Fitting a nanobody to a peptidyl-prolyl cis-trans isomerase

The surface this nanobody covers on its target, a peptidyl-prolyl cis-trans isomerase, is a patch of aromatic and aliphatic side chains bordered by loops and charged residues. Structures and effects on binding alike are computational predictions, not measurements.

Target: MSFGQRDYDRTKPEIDFPGETPPTELVVEDLIEGSGPAVEAGSRVQVHYVGVAWSTGEEFDASWNRGTPLPLTVGVGQVIAGWDQGLLGMKVGGRRRLEIPPHLGYGARGAGSAIGPNETLIFVCDLVSVD

Starting nanobody: QVQLVESGGGSVQAGGSLRLSCAASGRTDIINYMAWFRQAPGKERENVAVIDIRDGSTYYAESVKGRFTISRDNAKNTVYLQMNSLKPEDTAVYYCAASHRLARNIFSPRSYAYWGQGTQVTVSS

This is the structural model for those sequences.
Amino acid sequence: MSFGQRDYDRTKPEIDFPGETPPTELVVEDLIEGSGPAVEAGSRVQVHYVGVAWSTGEEFDASWNRGTPLPLTVGVGQVIAGWDQGLLGMKVGGRRRLEIPPHLGYGARGAGSAIGPNETLIFVCDLVSVD
Amino acid sequence: QVQLVESGGGSVQAGGSLRLSCAASGRTDIINYMAWFRQAPGKERENVAVIDIRDGSTYYAESVKGRFTISRDNAKNTVYLQMNSLKPEDTAVYYCAASHRLARNIFSPRSYAYWGQGTQVTVSS
């Protein structure tokens, strides 16, 4: 059974910069509560997101800029652990802020040119649909 | 969806060369990495090479460094694996794979959502 909105009508959020000290553990905050079944490990979902780096406040990626949500399977290691853990329990139409410490992100290695070593990440994620 | 089609496999004597191709189609705007994996009989699938399709950065398994080169044709949504100085231990089914934009462990098959059907490479001594 697929859940989702045919005409997704929210817009790209702005990321609130939370302060000067990054968290040491995953922080999960629902900004908008969704409805329907909750995401669980193995759920195939479509997610709109904005990601910024804590150290610079600069956006490193956003699905909104591409006009299409990112498809993924939650909880199976396709994405960083902060997403695999942080998206659990989301419902369609919800908006969730994630603050992801480096050990649940890209660690000491970082990710190419966009994300440096030991970077804390902030995402705001919208669950657009669940397959 | 992203569709991946490999070609270029075959048989070659040790010391020879082969070039594999992987053509990507569909929603290619949502992937960051393309990679080659290989699987020999009785062994686990292992990473061979990875390319970041945004900035061209490349990564190689230690066993193939200096012999294999991954590259991308920007105009064709195609990646290549040039395999030189082939050895019998390179014999395997080679798979093209594509990752999500937020993949962390670019060397793990678990980080790859889209896979080709595979192409056989056989290196005889």

Numbering runs sequentially along each chain, not by an antibody scheme. Mutations are always in the binder, and each variant is built on and compared with the best design so far.

Problem: In CDR1, I30 rests against target L70 and P71. In CDR3, L102 nestles among target L70, V79, W83 and F123, and its backbone hydrogen-bonds to target I80 and Y106. Is I30E/L102V predicted to be an upgrade or a downgrade?

Solution: A downgrade, with no reliable binding pose. Glutamate puts charge against a nonpolar surface and valine shortens the reach into the pocket, so either could be responsible.

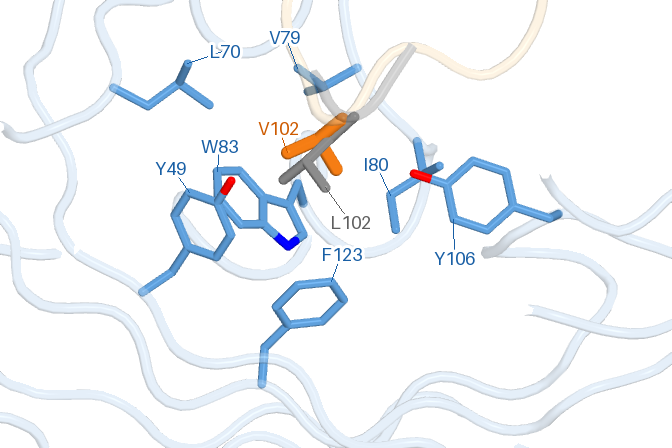
L102V is shown with target V79, W83 and F123, with the old side chain gray, the new one orange and target residues blue. These views use one predicted model apiece and draw its polar contacts as dashes; the description keeps to bonds found in a majority of the models.

Problem: D29 hydrogen-bonds to target T68. H100, in CDR3, hydrogen-bonds to the backbone of target P71 and leans on target L72 and Q78. Is predicted binding better after D29F/H100Y, or not?

Solution: It's worse, and the model cannot place the binder confidently. Phenylalanine may suit the polar spot beside target T68 poorly, but the mutations are not separated here.

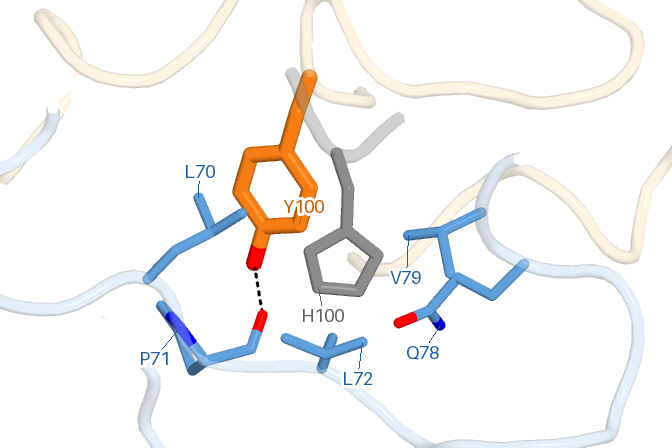
H100Y is shown with target P71, L72 and Q78.

Problem: H100W/L102I/F107P changes the histidine beside target P71, the pocket leucine, and a CDR3 phenylalanine that grazes target R109. Does it leave the target bound more firmly in the model?

Solution: No, less firmly, with no dependable pose. Isoleucine is as greasy as leucine but branches nearer the backbone, so shape may matter. Tryptophan's bulk or proline's rigidity could also be the cause.

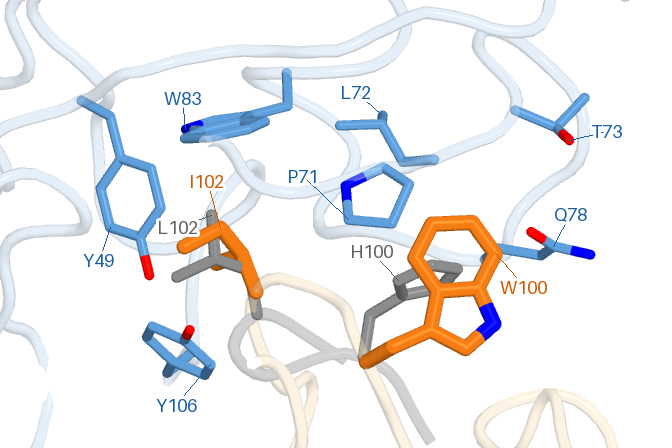
L102I and H100W are shown with target P71, Q78 and W83.

Problem: R110 and A113 sit at the interface's edge, the first brushing target V76, G77 and Q78, the second only Q78. Should I expect L102D/R110K/A113W, which also replaces the pocket leucine, to boost binding?

Solution: No, expect a decline. The placement is uncertain, and the cost of burying aspartate among hydrophobic side chains is a likely reason.

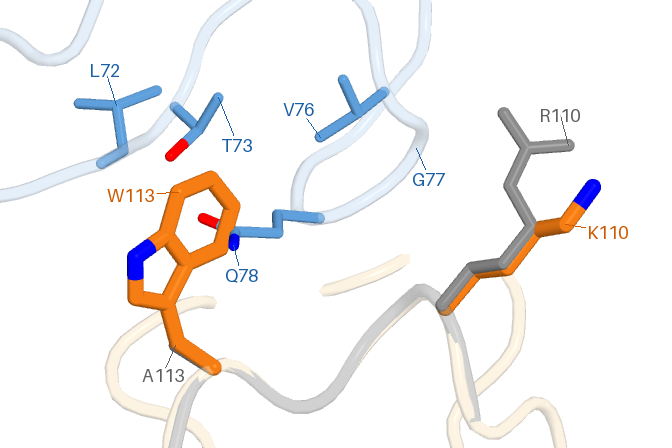
A113W and R110K are shown near target V76, G77 and Q78, overlaid on the earlier design's pose.

Problem: R27 hydrogen-bonds to target T68 and the backbone of target P69, while D29 meets target T68 and I30 covers target L70 and P71. Is R27K/D29R/I30R a predicted upgrade or downgrade?

Solution: A downgrade, without a trustworthy pose. CDR1 loses a hydrophobic side chain and gains positive charge near target R66, and either might hurt.

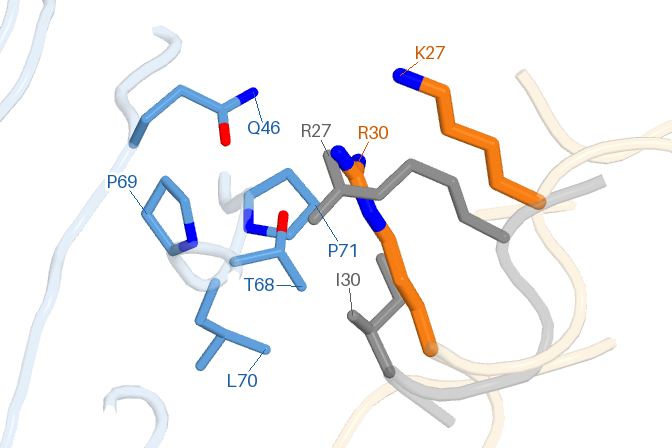
I30R and R27K are shown with target T68, P69, L70 and P71.

Problem: R104, in CDR3, hydrogen-bonds to the backbone of target H103 and G105 and lies against target G105 and Y106. R27 and D29 both bond to target T68. Is modelled binding better after R27Y/D29I/R104L, or not?

Solution: It's worse, and no convincing pose emerges. Leucine cannot offer arginine's side-chain hydrogen bonds, a plausible cost, though the CDR1 changes may contribute.

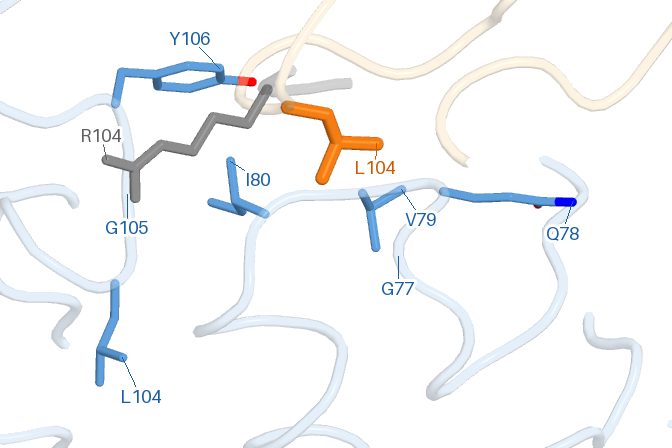
R104L is shown with target I80, G105 and Y106, overlaid on the earlier design's pose.

Problem: Y33 in CDR1 skims target G112, S111 in CDR3 skims target G77 and Q78, and L102 occupies the pocket by target W83. Is Y33F/L102F/S111F predicted to hold the target more firmly?

Solution: No, less firmly, and the pose is unresolved. An aromatic ring may be too large for the leucine's space, although the other phenylalanines cloud that inference.

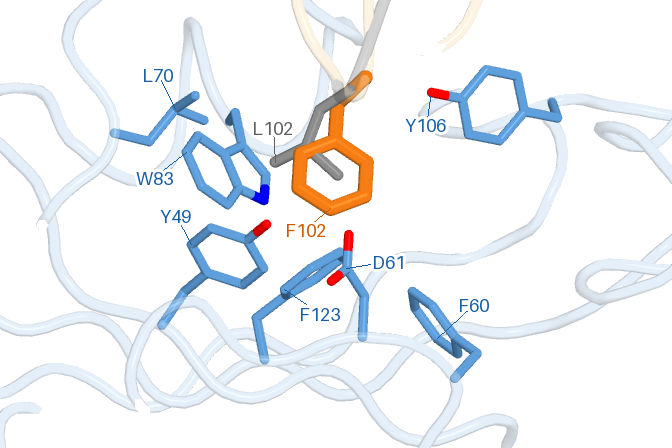
L102F is shown with target Y49, W83, Y106 and F123.

Problem: Next to the pocket leucine, A103 lightly touches target Q78, V79 and Y106, while Y114 grazes target P71. Should I expect a boost from L102Y/A103D/Y114L?

Solution: No, expect a steep decline, with no credible pose. A larger ring in the pocket and a charge at its mouth may both be hard to accommodate.

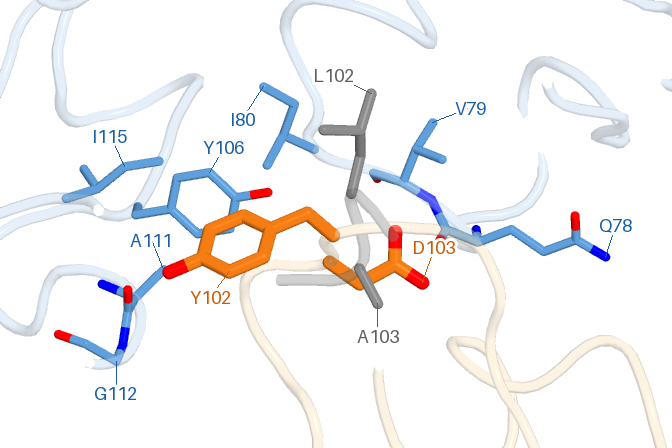
L102Y and A103D are shown with target V79, I80 and Y106, overlaid on the earlier design's pose.

Problem: H100Y/R104L/A113Q alters the residues beside target P71, G105 and Q78, respectively. Does the model call it an upgrade or a downgrade?

Solution: A downgrade, again with an uncertain pose. Both variants containing R104L fare worse, which casts suspicion on losing that arginine without isolating it.

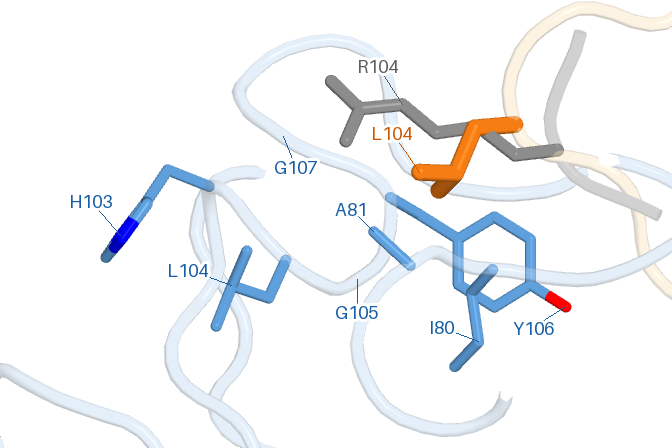
R104L is shown with target H103, G105 and Y106, overlaid on the earlier design's pose.

Problem: H100 touches target P71, L72 and Q78, and R110 brushes target V76, G77 and Q78. Is predicted binding better after H100Y/R110K, or not?

Solution: Better, yes, and this becomes the best design so far. Y100 keeps the hydrogen bond to the backbone of target P71 and packs on target L70, P71, L72 and Q78. Binder Q1 now meets target P71, while binder L102 loses target L70. K110 remains peripheral, so the larger ring's nonpolar contact is the likelier benefit. The earlier H100Y variants probably suffer from their accompanying mutations.

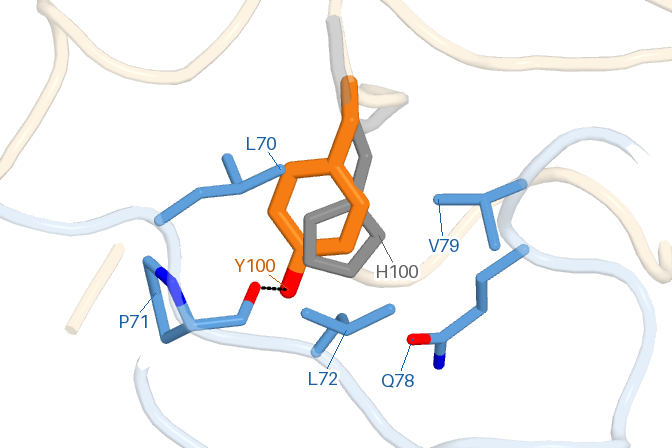
H100Y is shown with target L70, P71, L72 and Q78.

Problem: D29 hydrogen-bonds to target T68, whereas Y59 in CDR2 and N105 in CDR3 have no lasting target contact. Does D29T/Y59E/N105D leave the target bound more firmly in the model?

Solution: Yes, much more firmly, and all three mutations carry forward. T29 only grazes target R66, and E59 and D105 make no persistent contact, so their own contacts do not explain the gain. Elsewhere, binder D55 gains a hydrogen bond to the backbone of target S113. Binder R101 meets target F60, bonds through its backbone to target Y106, and no longer lies near the like charge of target R66. Binder Y100 lets go of target L72 and Q78. The loops may be settling into a better fit.

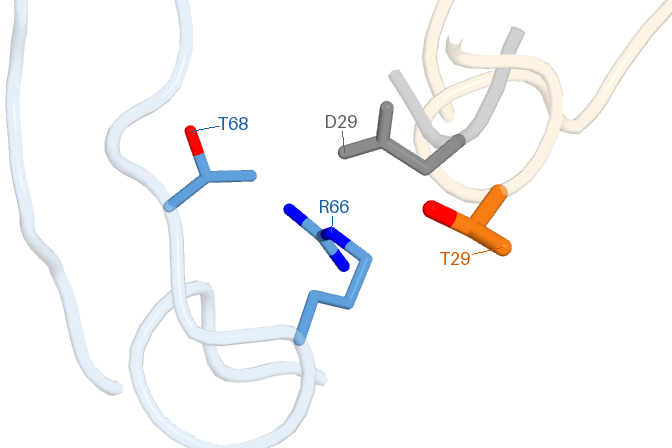
D29T is shown with target R66 and T68.

Problem: R54 in CDR2 has no stable target contact, K110 skims target V76, G77 and Q78, and A113 brushes target Q78. Should I expect R54K/K110R/A113E to boost binding?

Solution: Yes, a boost is likely, and this becomes the best design so far. E113 forms a salt bridge with target R44 and a hydrogen bond to target Q78, and binder S111 bonds to that glutamine's backbone. Binder R27, I30 and I106 lose contacts with target P69, P71 and R109, respectively. With K54 and the restored R110 contributing little direct contact, the new charge pair is the most plausible explanation.

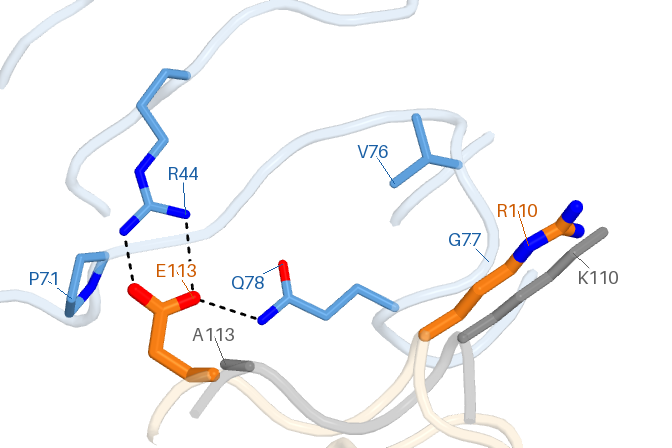
K110R and A113E are shown with target R44, V76, G77 and Q78.

Problem: R101 now lies against target F60 and hydrogen-bonds to the backbone of target A111, while its own backbone bonds to target Y106. R110 still skims target V76, G77 and Q78. Is R101I/R110S a predicted upgrade or downgrade?

Solution: A large downgrade. I101 keeps the bond to target Y106 and packs on target D61, A111 and I115, but loses the F60 contact and the A111 hydrogen bond. S110 only brushes target Q78. Arginine's reach and polar tip at 101 probably matter, though both mutations also remove positive charge.

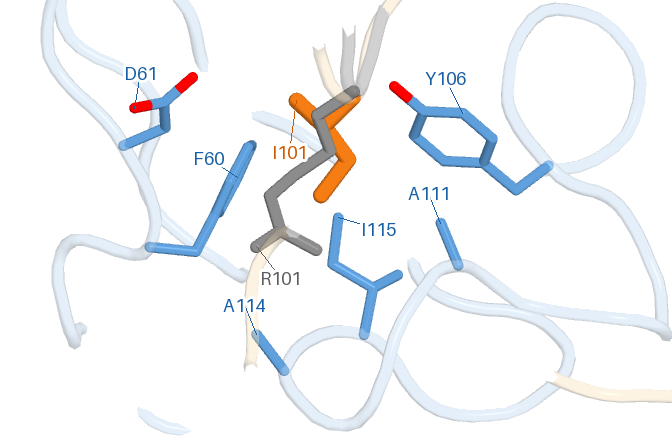
R101I is shown with target F60, D61, Y106 and A111.

Problem: I30 rests on target L70, and R110 lies loosely by target V76, G77 and Q78. Is modelled binding better after I30Q/R110Y, or not?

Solution: It's far worse, with no reliable pose. Like glutamate and arginine before it, glutamine at 30 is polar, suggesting that target L70 prefers a hydrophobic partner. The tyrosine may share responsibility.

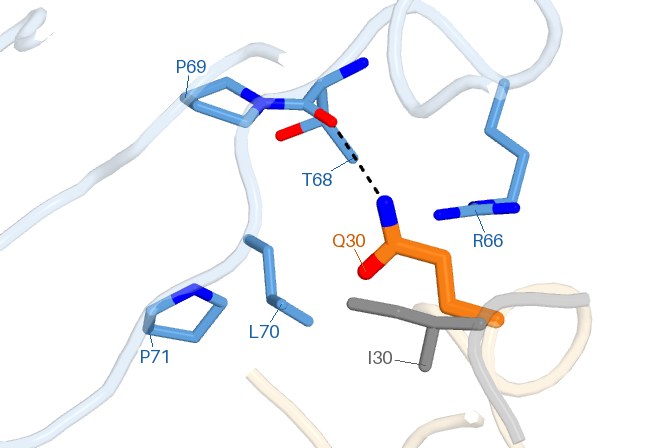
I30Q is shown with target P69, L70 and P71.

Problem: T29 now packs against target R66, while Y100 covers target L70 and P71 and bonds to the proline's backbone. Is T29I/Y100R predicted to grip the target more firmly?

Solution: No, much less firmly, and the pose becomes uncertain. A flexible, charged arginine probably replaces the ring poorly, and isoleucine lacks threonine's hydroxyl. Their effects cannot be separated.

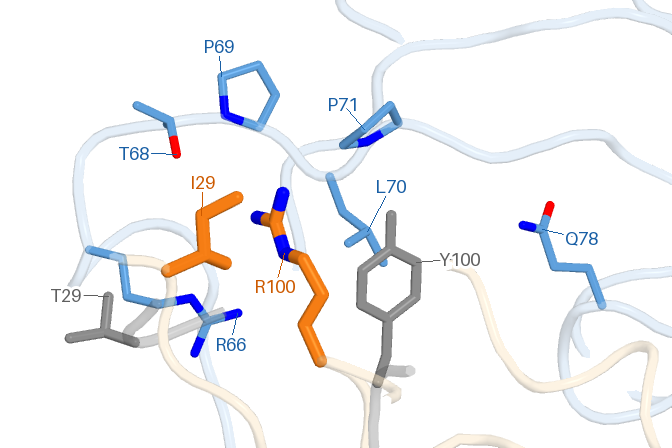
Y100R and T29I are shown with target R66, L70 and P71.

The best design overall carries D29T/R54K/Y59E/H100Y/N105D/A113E. It has a confidently modelled interface and is predicted to bind far better than the start.

Final nanobody: QVQLVESGGGSVQAGGSLRLSCAASGRTTIINYMAWFRQAPGKERENVAVIDIKDGSTEYAESVKGRFTISRDNAKNTVYLQMNSLKPEDTAVYYCAASYRLARDIFSPRSYEYWGQGTQVTVSS

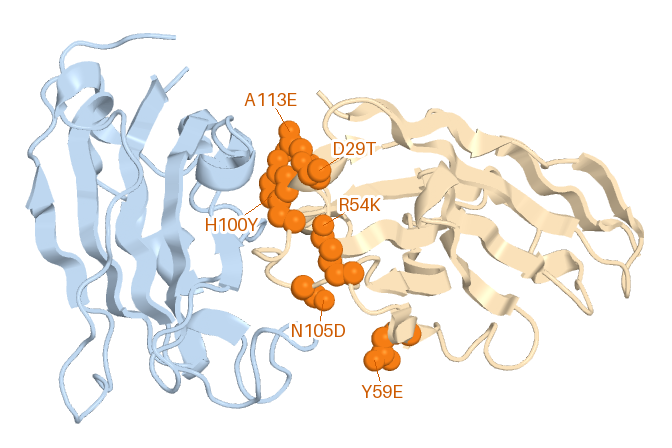
The final complex is shown with the target pale blue, the binder pale orange and the changed side chains as orange spheres.

The predictions favor leucine at binder 102, enclosed by target Y49, V79, I80, W83 and F123 and bonded backbone to backbone with I80. They favor arginines on either side: R101 reaches target F60 and A111, while R104, in the final model, lies along target G77 to A81 and forms a salt bridge with target D84.

Around this core, they favor tyrosine at 100 and isoleucine at 30 over the nonpolar patch at target L70 and P71, and glutamate at 113 facing target R44 and Q78. Binder R27 and a small, polar T29 meet target R66, while binder D55 and S111 bond to the target's backbone.

They argue against resizing, reshaping or charging the pocket leucine, putting polar residues at 30 or bulky ones at 29, and swapping the flanking arginines for hydrophobic residues. Every variant combines mutations, so these preferences remain inferences.